The binder covers a patch of strands, loops and helical turns on a metal-binding protein from Rhodobacterales, a surface that mixes aromatic, aliphatic and charged side chains.

Target sequence: MTKHATELLVCVKCRRGSDAPEDGIRPGQALHDALSAQDLPEGVTLRAVECLQNCDNGCSIALRGGPNRWTYVYGNLDETEHLATLTEGAALYHDSADGLIPWRTRPEHFKRNCIARIPPLEDDNV

Starting design, an 82-residue minibinder: GELQRRILRIFYAYAKRRYKNARLVSENSLEFYKKSGRKVSVEVLDENGRVILSIKTDGRIAMSALVEESDVEEIARDFFPD

Predicted starting complex, target first:
């Protein structure tokens, strides 16, 4: 089985419901930029996306990794507090053949801040 | 599957002990209402012999994870009343 790369999608348009003027750096862009400055786990690719339609839950990201993996969306992310969480979580996701991270090994933030789970595209082809 | 049904029954027992309104709404799910009126839904799905647990509060996912039977007591304590 070919192990697909893991994509860490970051919504760069997220404003976290801020009252601030639009001329500042958005929290989602700050999260993306902070992740880009770090050494990501092997097999993990960072991608900016414009909208995950989840602005009310703070910054959001998605983890996906090919047609046989579940896709997970997590929210309430902060660009200063959750960098280690995201890199550790993405590594765990990448090590999983179907994208399912066991409860016991899951970072604490991922235990409580899942927004969506999306089944694999190719369940019917197995 | 049998594991999925066993996990569902354990969660139902925890929920029913604390919330008399707890109900099994399908072979995969239960729901109850907290005193605040907030609806909690628990879904336990069998995926290729493994179990995915999802808990929603007021229609929003509070958690979703691959679980084993040994995880159930901790999860029930964390997500059901203290």
């Amino acid at each position: 089985m070919t192990k697909h790369a893991t994509e860490l999608l970051v919504c760069v348009k997220c404003r976290r419901g801020s009252d601030a003027p639009e001329d500042g750096i958005r929290p989602g862009q700050a999260l993306h930029d902070a992740l880009s400055a770090q050494d990501l786990p092997e097999g993990v690719t960072l991608r900016a996306v414009e909208c995950l339609q989840n602005c009310d839950n703070g910054c959001s990201i998605a983890l996906r990794g090919g047609p046989n993996r579940w896709t997970y969306v997590y929210g309430n992310l902060d660009e200063t507090e959750h960098l280690a969480t995201l890199t550790e979580g993405a590594a765990l996701y990448h090590d999983s053949a179907d994208g399912l991270i066991p409860w016991r090994t899951r970072p604490e933030h991922f235990k409580r801040n899942c927004i969506a789970r999306i089944p694999p595209l190719e369940d019917d082809n197995v | 599957g049998e594991l999925q049904r066993r996990i569902l029954r354990i969660f139902y027992a925890y929920a029913k002990r604390r919330y008399k309104n707890a109900r099994l709404v399908s072979e995969n799910s239960l729901e109850f209402y907290k005193k605040s009126g907030r609806k909690v839904s628990v879904e336990v799905l069998d995926e290729n012999g493994r179990v995915i647990l999802s808990i929603k509060t007021d229609g929003r996912i509070a958690m979703s994870a691959l679980v084993e039977e040994s995880d159930v007591e901790e999860i029930a304590r964390d997500f059901f009343p203290d």

All structures and effects on binding are computed, not measured. Each variant is built on the best design so far, the incumbent, and compared with it.

## Variant 1: I61M

Binder Ile61 lies in strand 5 and has no assignable contacts, because the starting design cannot be placed reliably on the target. The I61M variant is predicted to perform better and becomes the incumbent. Met61 rests against target Cys114 and Ile115, which its longer, unbranched side chain may reach more easily.

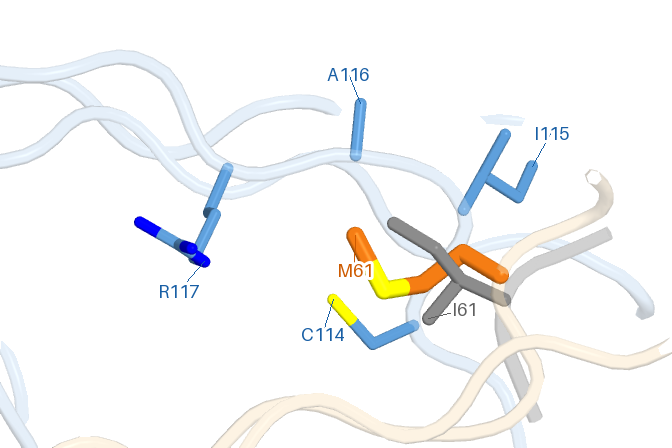
I61M beside target Cys114, Ile115, Ala116 and Arg117, with the old side chain gray, the new one orange and target residues blue. These views use one predicted model apiece and draw its polar contacts as dashes; the text follows the consensus of the predictions, so the two can differ.

## Variant 2: D78V

Binder Asp78, in helix 2, forms a salt bridge with target Arg112. Set against the incumbent, D78V is computed to be worse and is dropped. Valine only grazes Arg112, so it probably gives up the charge pair for too little in return.

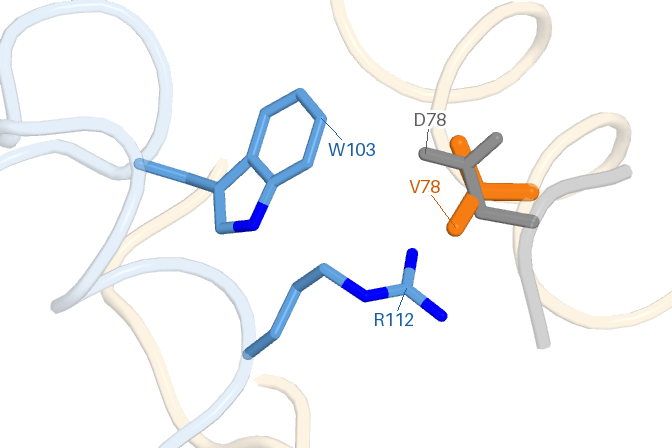
D78V with target Trp103 and Arg112.

## Variant 3: S64D

Binder Ser64, in strand 5, touches and hydrogen-bonds to target Arg117 and has a backbone hydrogen bond to target Arg106. With S64D, the binder is predicted to outperform the incumbent by a wide margin, and the mutation is kept.

Asp64 retains the backbone bond, forms a salt bridge with Arg117 and hydrogen-bonds to target Tyr72. Binder Glu43 and Ser54 let go of Arg117, while binder Glu47 meets target Leu100. One carboxylate serving both an arginine and a tyrosine likely explains the gain.

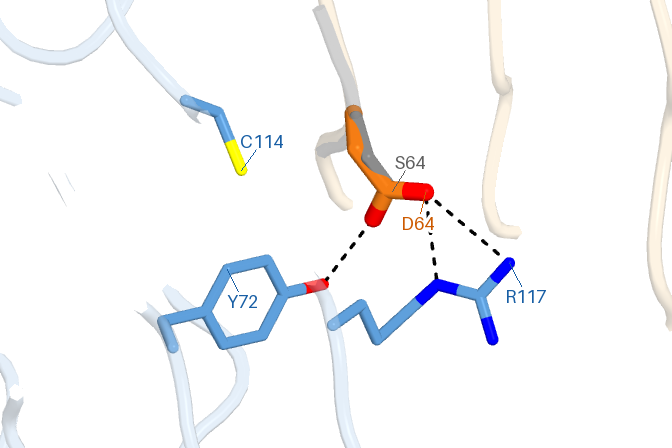
S64D with target Tyr72, Cys114 and Arg117.

## Variant 4: V67M

Binder Val67 sits in a loop and just brushes target Trp103. V67M appears to leave predicted affinity far lower, so valine stays. The binder no longer has a dependable placement, a loss that so marginal a contact does not explain.

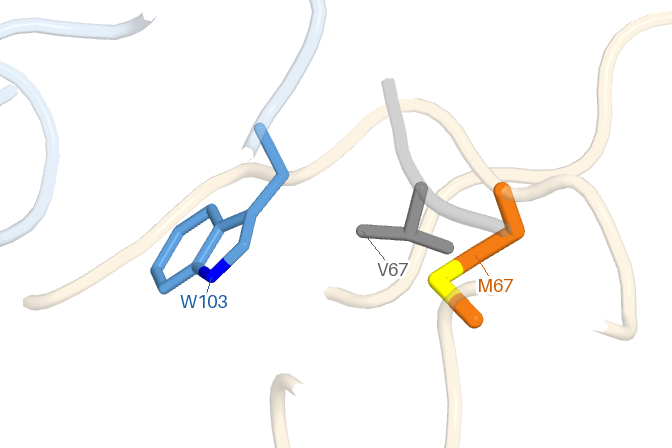
V67M with target Trp103.

## Variant 5: I75Y

Binder Ile75, in helix 2, lies against target Trp103. With I75Y, the modelled complex seems much more loosely bound, and the incumbent stands. No reliable binding arrangement emerges, perhaps because the tyrosine ring cannot fit the space that isoleucine fills.

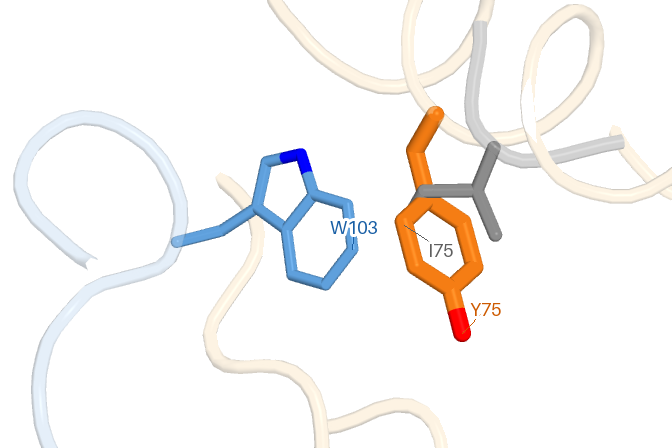
I75Y with target Trp103.

## Variant 6: I75K

I75K puts lysine at the same binder position, where isoleucine meets target Trp103. The variant is expected to bind far less strongly than the incumbent and is discarded. Its placement is uncertain, but a positive charge plausibly suits neither this nonpolar contact nor the target's nearby arginines.

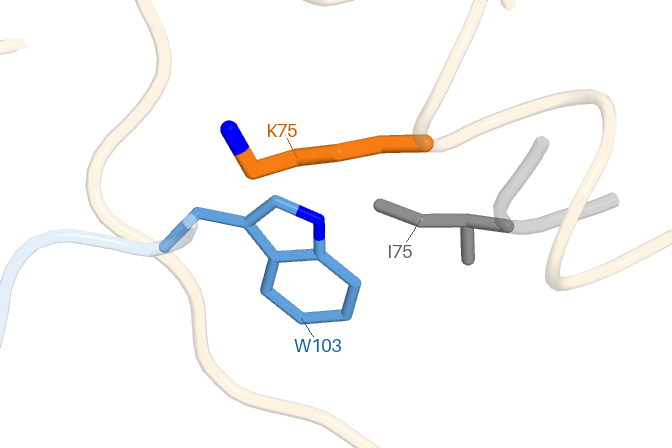
I75K with target Trp103.

## Variant 7: I52Y

Binder Ile52, in strand 4, nestles among target Trp70, Leu100 and Arg117. Against the target, I52Y is predicted to perform much worse than the incumbent and is not kept. The binder finds no convincing position, which suggests that the site is too tight for an aromatic ring.

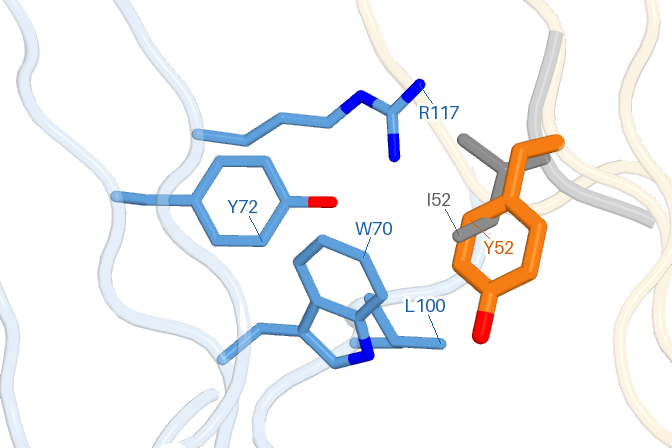
I52Y with target Trp70, Tyr72, Leu100 and Arg117.

## Variant 8: I75V

I75V trims one carbon from binder Ile75, which rests on target Trp103. The computed comparison with the incumbent comes out far worse, so isoleucine remains. Valine still touches Trp103, though binder Met61 loses target Ile115. A looser fit may shift the binder, but the contacts account poorly for so large a drop.

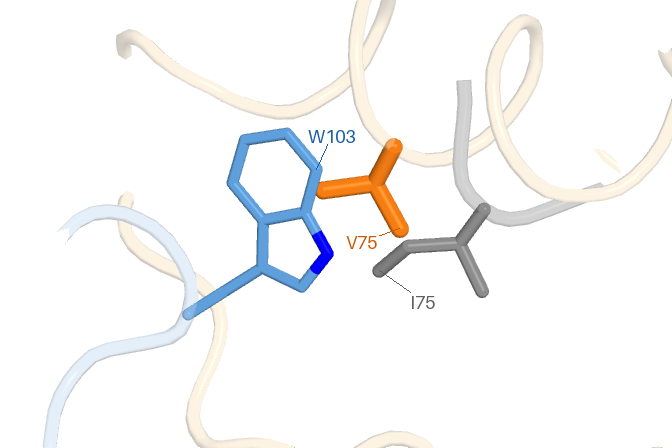
I75V with target Trp103.

## Variant 9: D71Y

Binder Asp71, in helix 2, contacts target Trp103 and Arg104 and forms a salt bridge with the latter. Carrying D71Y, the binder is predicted to underperform the incumbent badly, and the mutation is dropped. There is no trustworthy complex to inspect; both the lost charge pair and the added bulk could contribute.

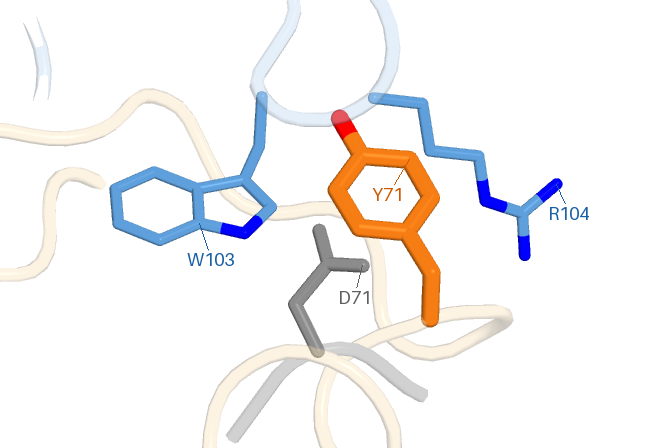
D71Y with target Trp103 and Arg104.

## Variant 10: A65E

Binder Ala65, in strand 5, sets its methyl group against target Trp103. It would seem that A65E leaves modelled affinity far lower, and alanine is retained. The binder cannot be positioned with confidence, probably because a larger, charged group is forced into a close nonpolar contact.

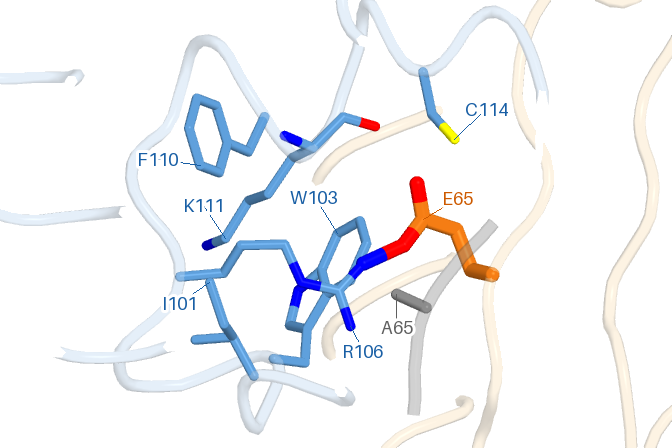
A65E with target Ile101, Trp103, Arg106, Phe110, Lys111 and Cys114.

## Variant 11: D64N

Binder Asp64 links target Tyr72 and Arg117, and D64N removes its charge while keeping its size. The predicted complex seems far more loosely bound, so aspartate stays. No dependable arrangement survives this small change, which points to the salt bridge with Arg117 as a key anchor.

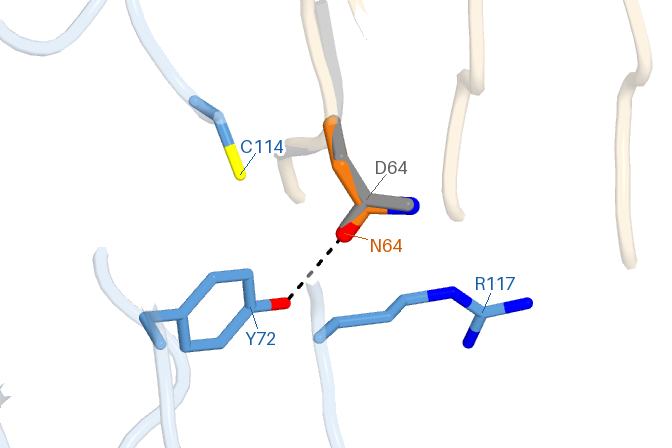
D64N with target Tyr72, Cys114 and Arg117.

## Variant 12: D64E

D64E lengthens the same binder side chain, which reaches target Tyr72 and Arg117, and keeps its charge. The variant is computed to bind less strongly than the incumbent and is set aside.

Glu64 preserves the old interactions and adds a salt bridge to target Arg106 and a backbone hydrogen bond with target Lys111. Other contacts appear too, but binder Met61 loses target Ile115 and Ala116, and binder Asp78 loses its salt bridge to target Arg112. The extra length seems to displace the binder at a net cost.

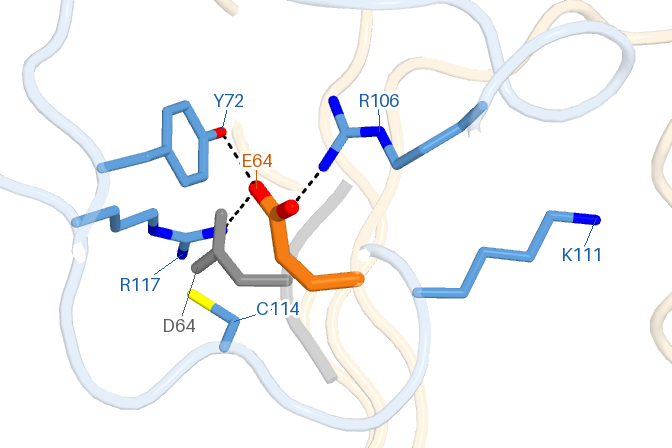
D64E with target Tyr72, Arg106, Lys111, Cys114 and Arg117.

## Variant 13: I75M

I75M swaps binder Ile75, beside target Trp103, for a flexible nonpolar residue. It performs far worse than the incumbent in the prediction and is not adopted. Methionine still meets Trp103, while binder Asp78 gains a backbone hydrogen bond to target Arg112 and binder Ile52 parts from target Arg117. Together with the valine result, this suggests that isoleucine's exact shape matters beyond its hydrophobicity.

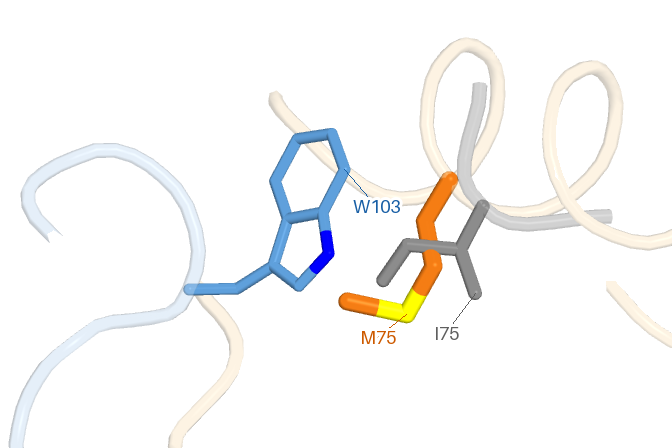
I75M with target Trp103.

## Variant 14: D78L

D78L replaces binder Asp78, the salt-bridge partner of target Arg112, with leucine. Compared with the incumbent, it is computed to be better and takes over.

Leu78 lies against both target Trp103 and Arg112. Binder Glu74 and Phe79 gain interactions with Trp103, and binder Ser70 hydrogen-bonds to target Arg104, although Glu74 loses its salt bridge to Arg104 and binder Glu47 leaves target Leu100. Leucine probably reaches far enough to repay the lost charge pair with packing, as the shorter valine does not.

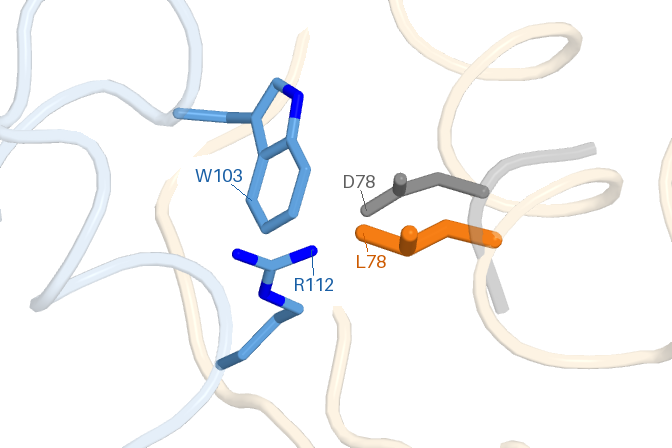
D78L with target Trp103 and Arg112.

## Variant 15: I52L

I52L moves the branch point of binder Ile52, which touches target Trp70, Leu100 and Arg117. The binder is predicted to perform about like the incumbent, which keeps its place. Leucine holds Trp70 and Leu100 but leaves Arg117. Binder Glu43 and Met61 pick up that arginine, and the exchanges appear to balance.

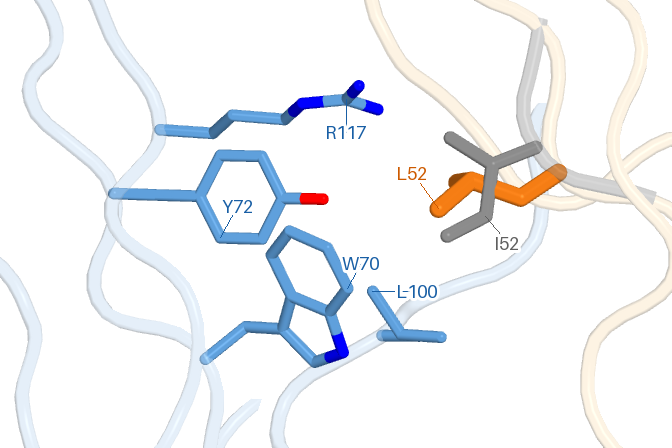
I52L with target Trp70, Tyr72, Leu100 and Arg117.

## Variant 16: R60L

Binder Arg60, in strand 5, hydrogen-bonds to target Asn57. R60L appears to leave expected affinity lower, so arginine stays. Leucine makes no lasting contact with the target, and the missing hydrogen bond is the likely cost.

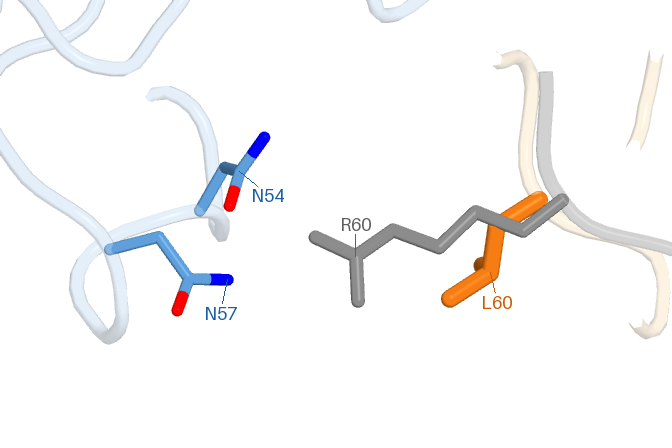
R60L with target Asn54 and Asn57.

## Variant 17: L66W

Binder Leu66, in strand 5, sits against target Leu100 and Pro102 and shares a backbone hydrogen bond with target Trp103. With L66W, the modelled complex seems more loosely bound, and leucine is kept. Tryptophan retains these contacts and adds target Ile101, but binder Glu74 no longer packs against Trp103. The larger ring may nudge helix 2 away, though the contacts do not settle this.

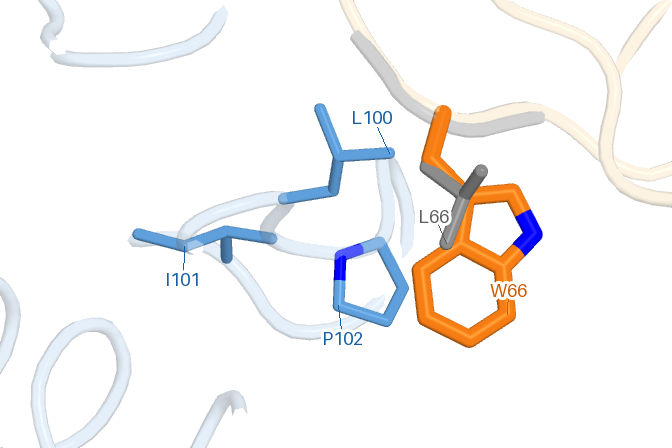
L66W with target Leu100, Ile101 and Pro102.

## What this target wants

The best design is I61M/S64D/D78L, predicted to bind far better than the start and with a confidently modelled interface.

Final sequence: GELQRRILRIFYAYAKRRYKNARLVSENSLEFYKKSGRKVSVEVLDENGRVILSIKTDGRMAMDALVEESDVEEIARLFFPD

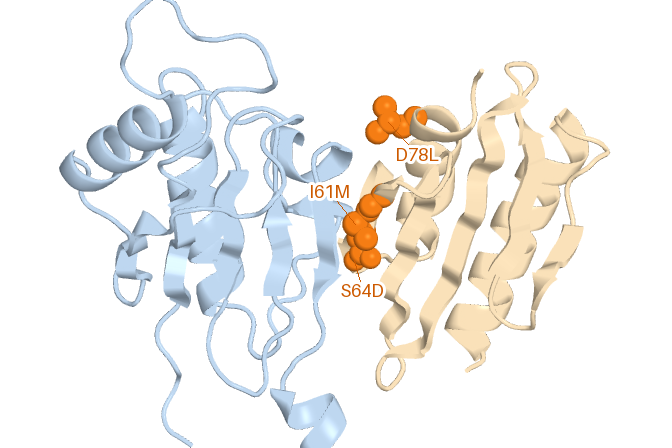
The final complex, with the target pale blue, the binder pale orange and side chains that differ from the start as orange spheres.

The predictions favor a short, negatively charged side chain at binder position 64, facing target Tyr72 and Arg117. Aspartate does better there than glutamate, and far better than serine or asparagine. They also favor a close nonpolar fit around target Trp103, supplied by binder Ala65, Ile75 and Leu78 along with the untested Met63 and Phe79. Next to this cluster, binder Asp71 pairs with target Arg104.

Along the binder's strands, the preferences are methionine at 61, leucine at 66, isoleucine or leucine at 52, and a hydrogen-bonding arginine at 60.

The predictions argue against large aromatics at binder positions 52, 66, 71 and 75, glutamate at 65, methionine at 67 and valine at 78. Position 75 tolerates none of the replacements tried, even nonpolar ones, so a fitting shape appears to count for more here than added bulk or hydrophobicity alone.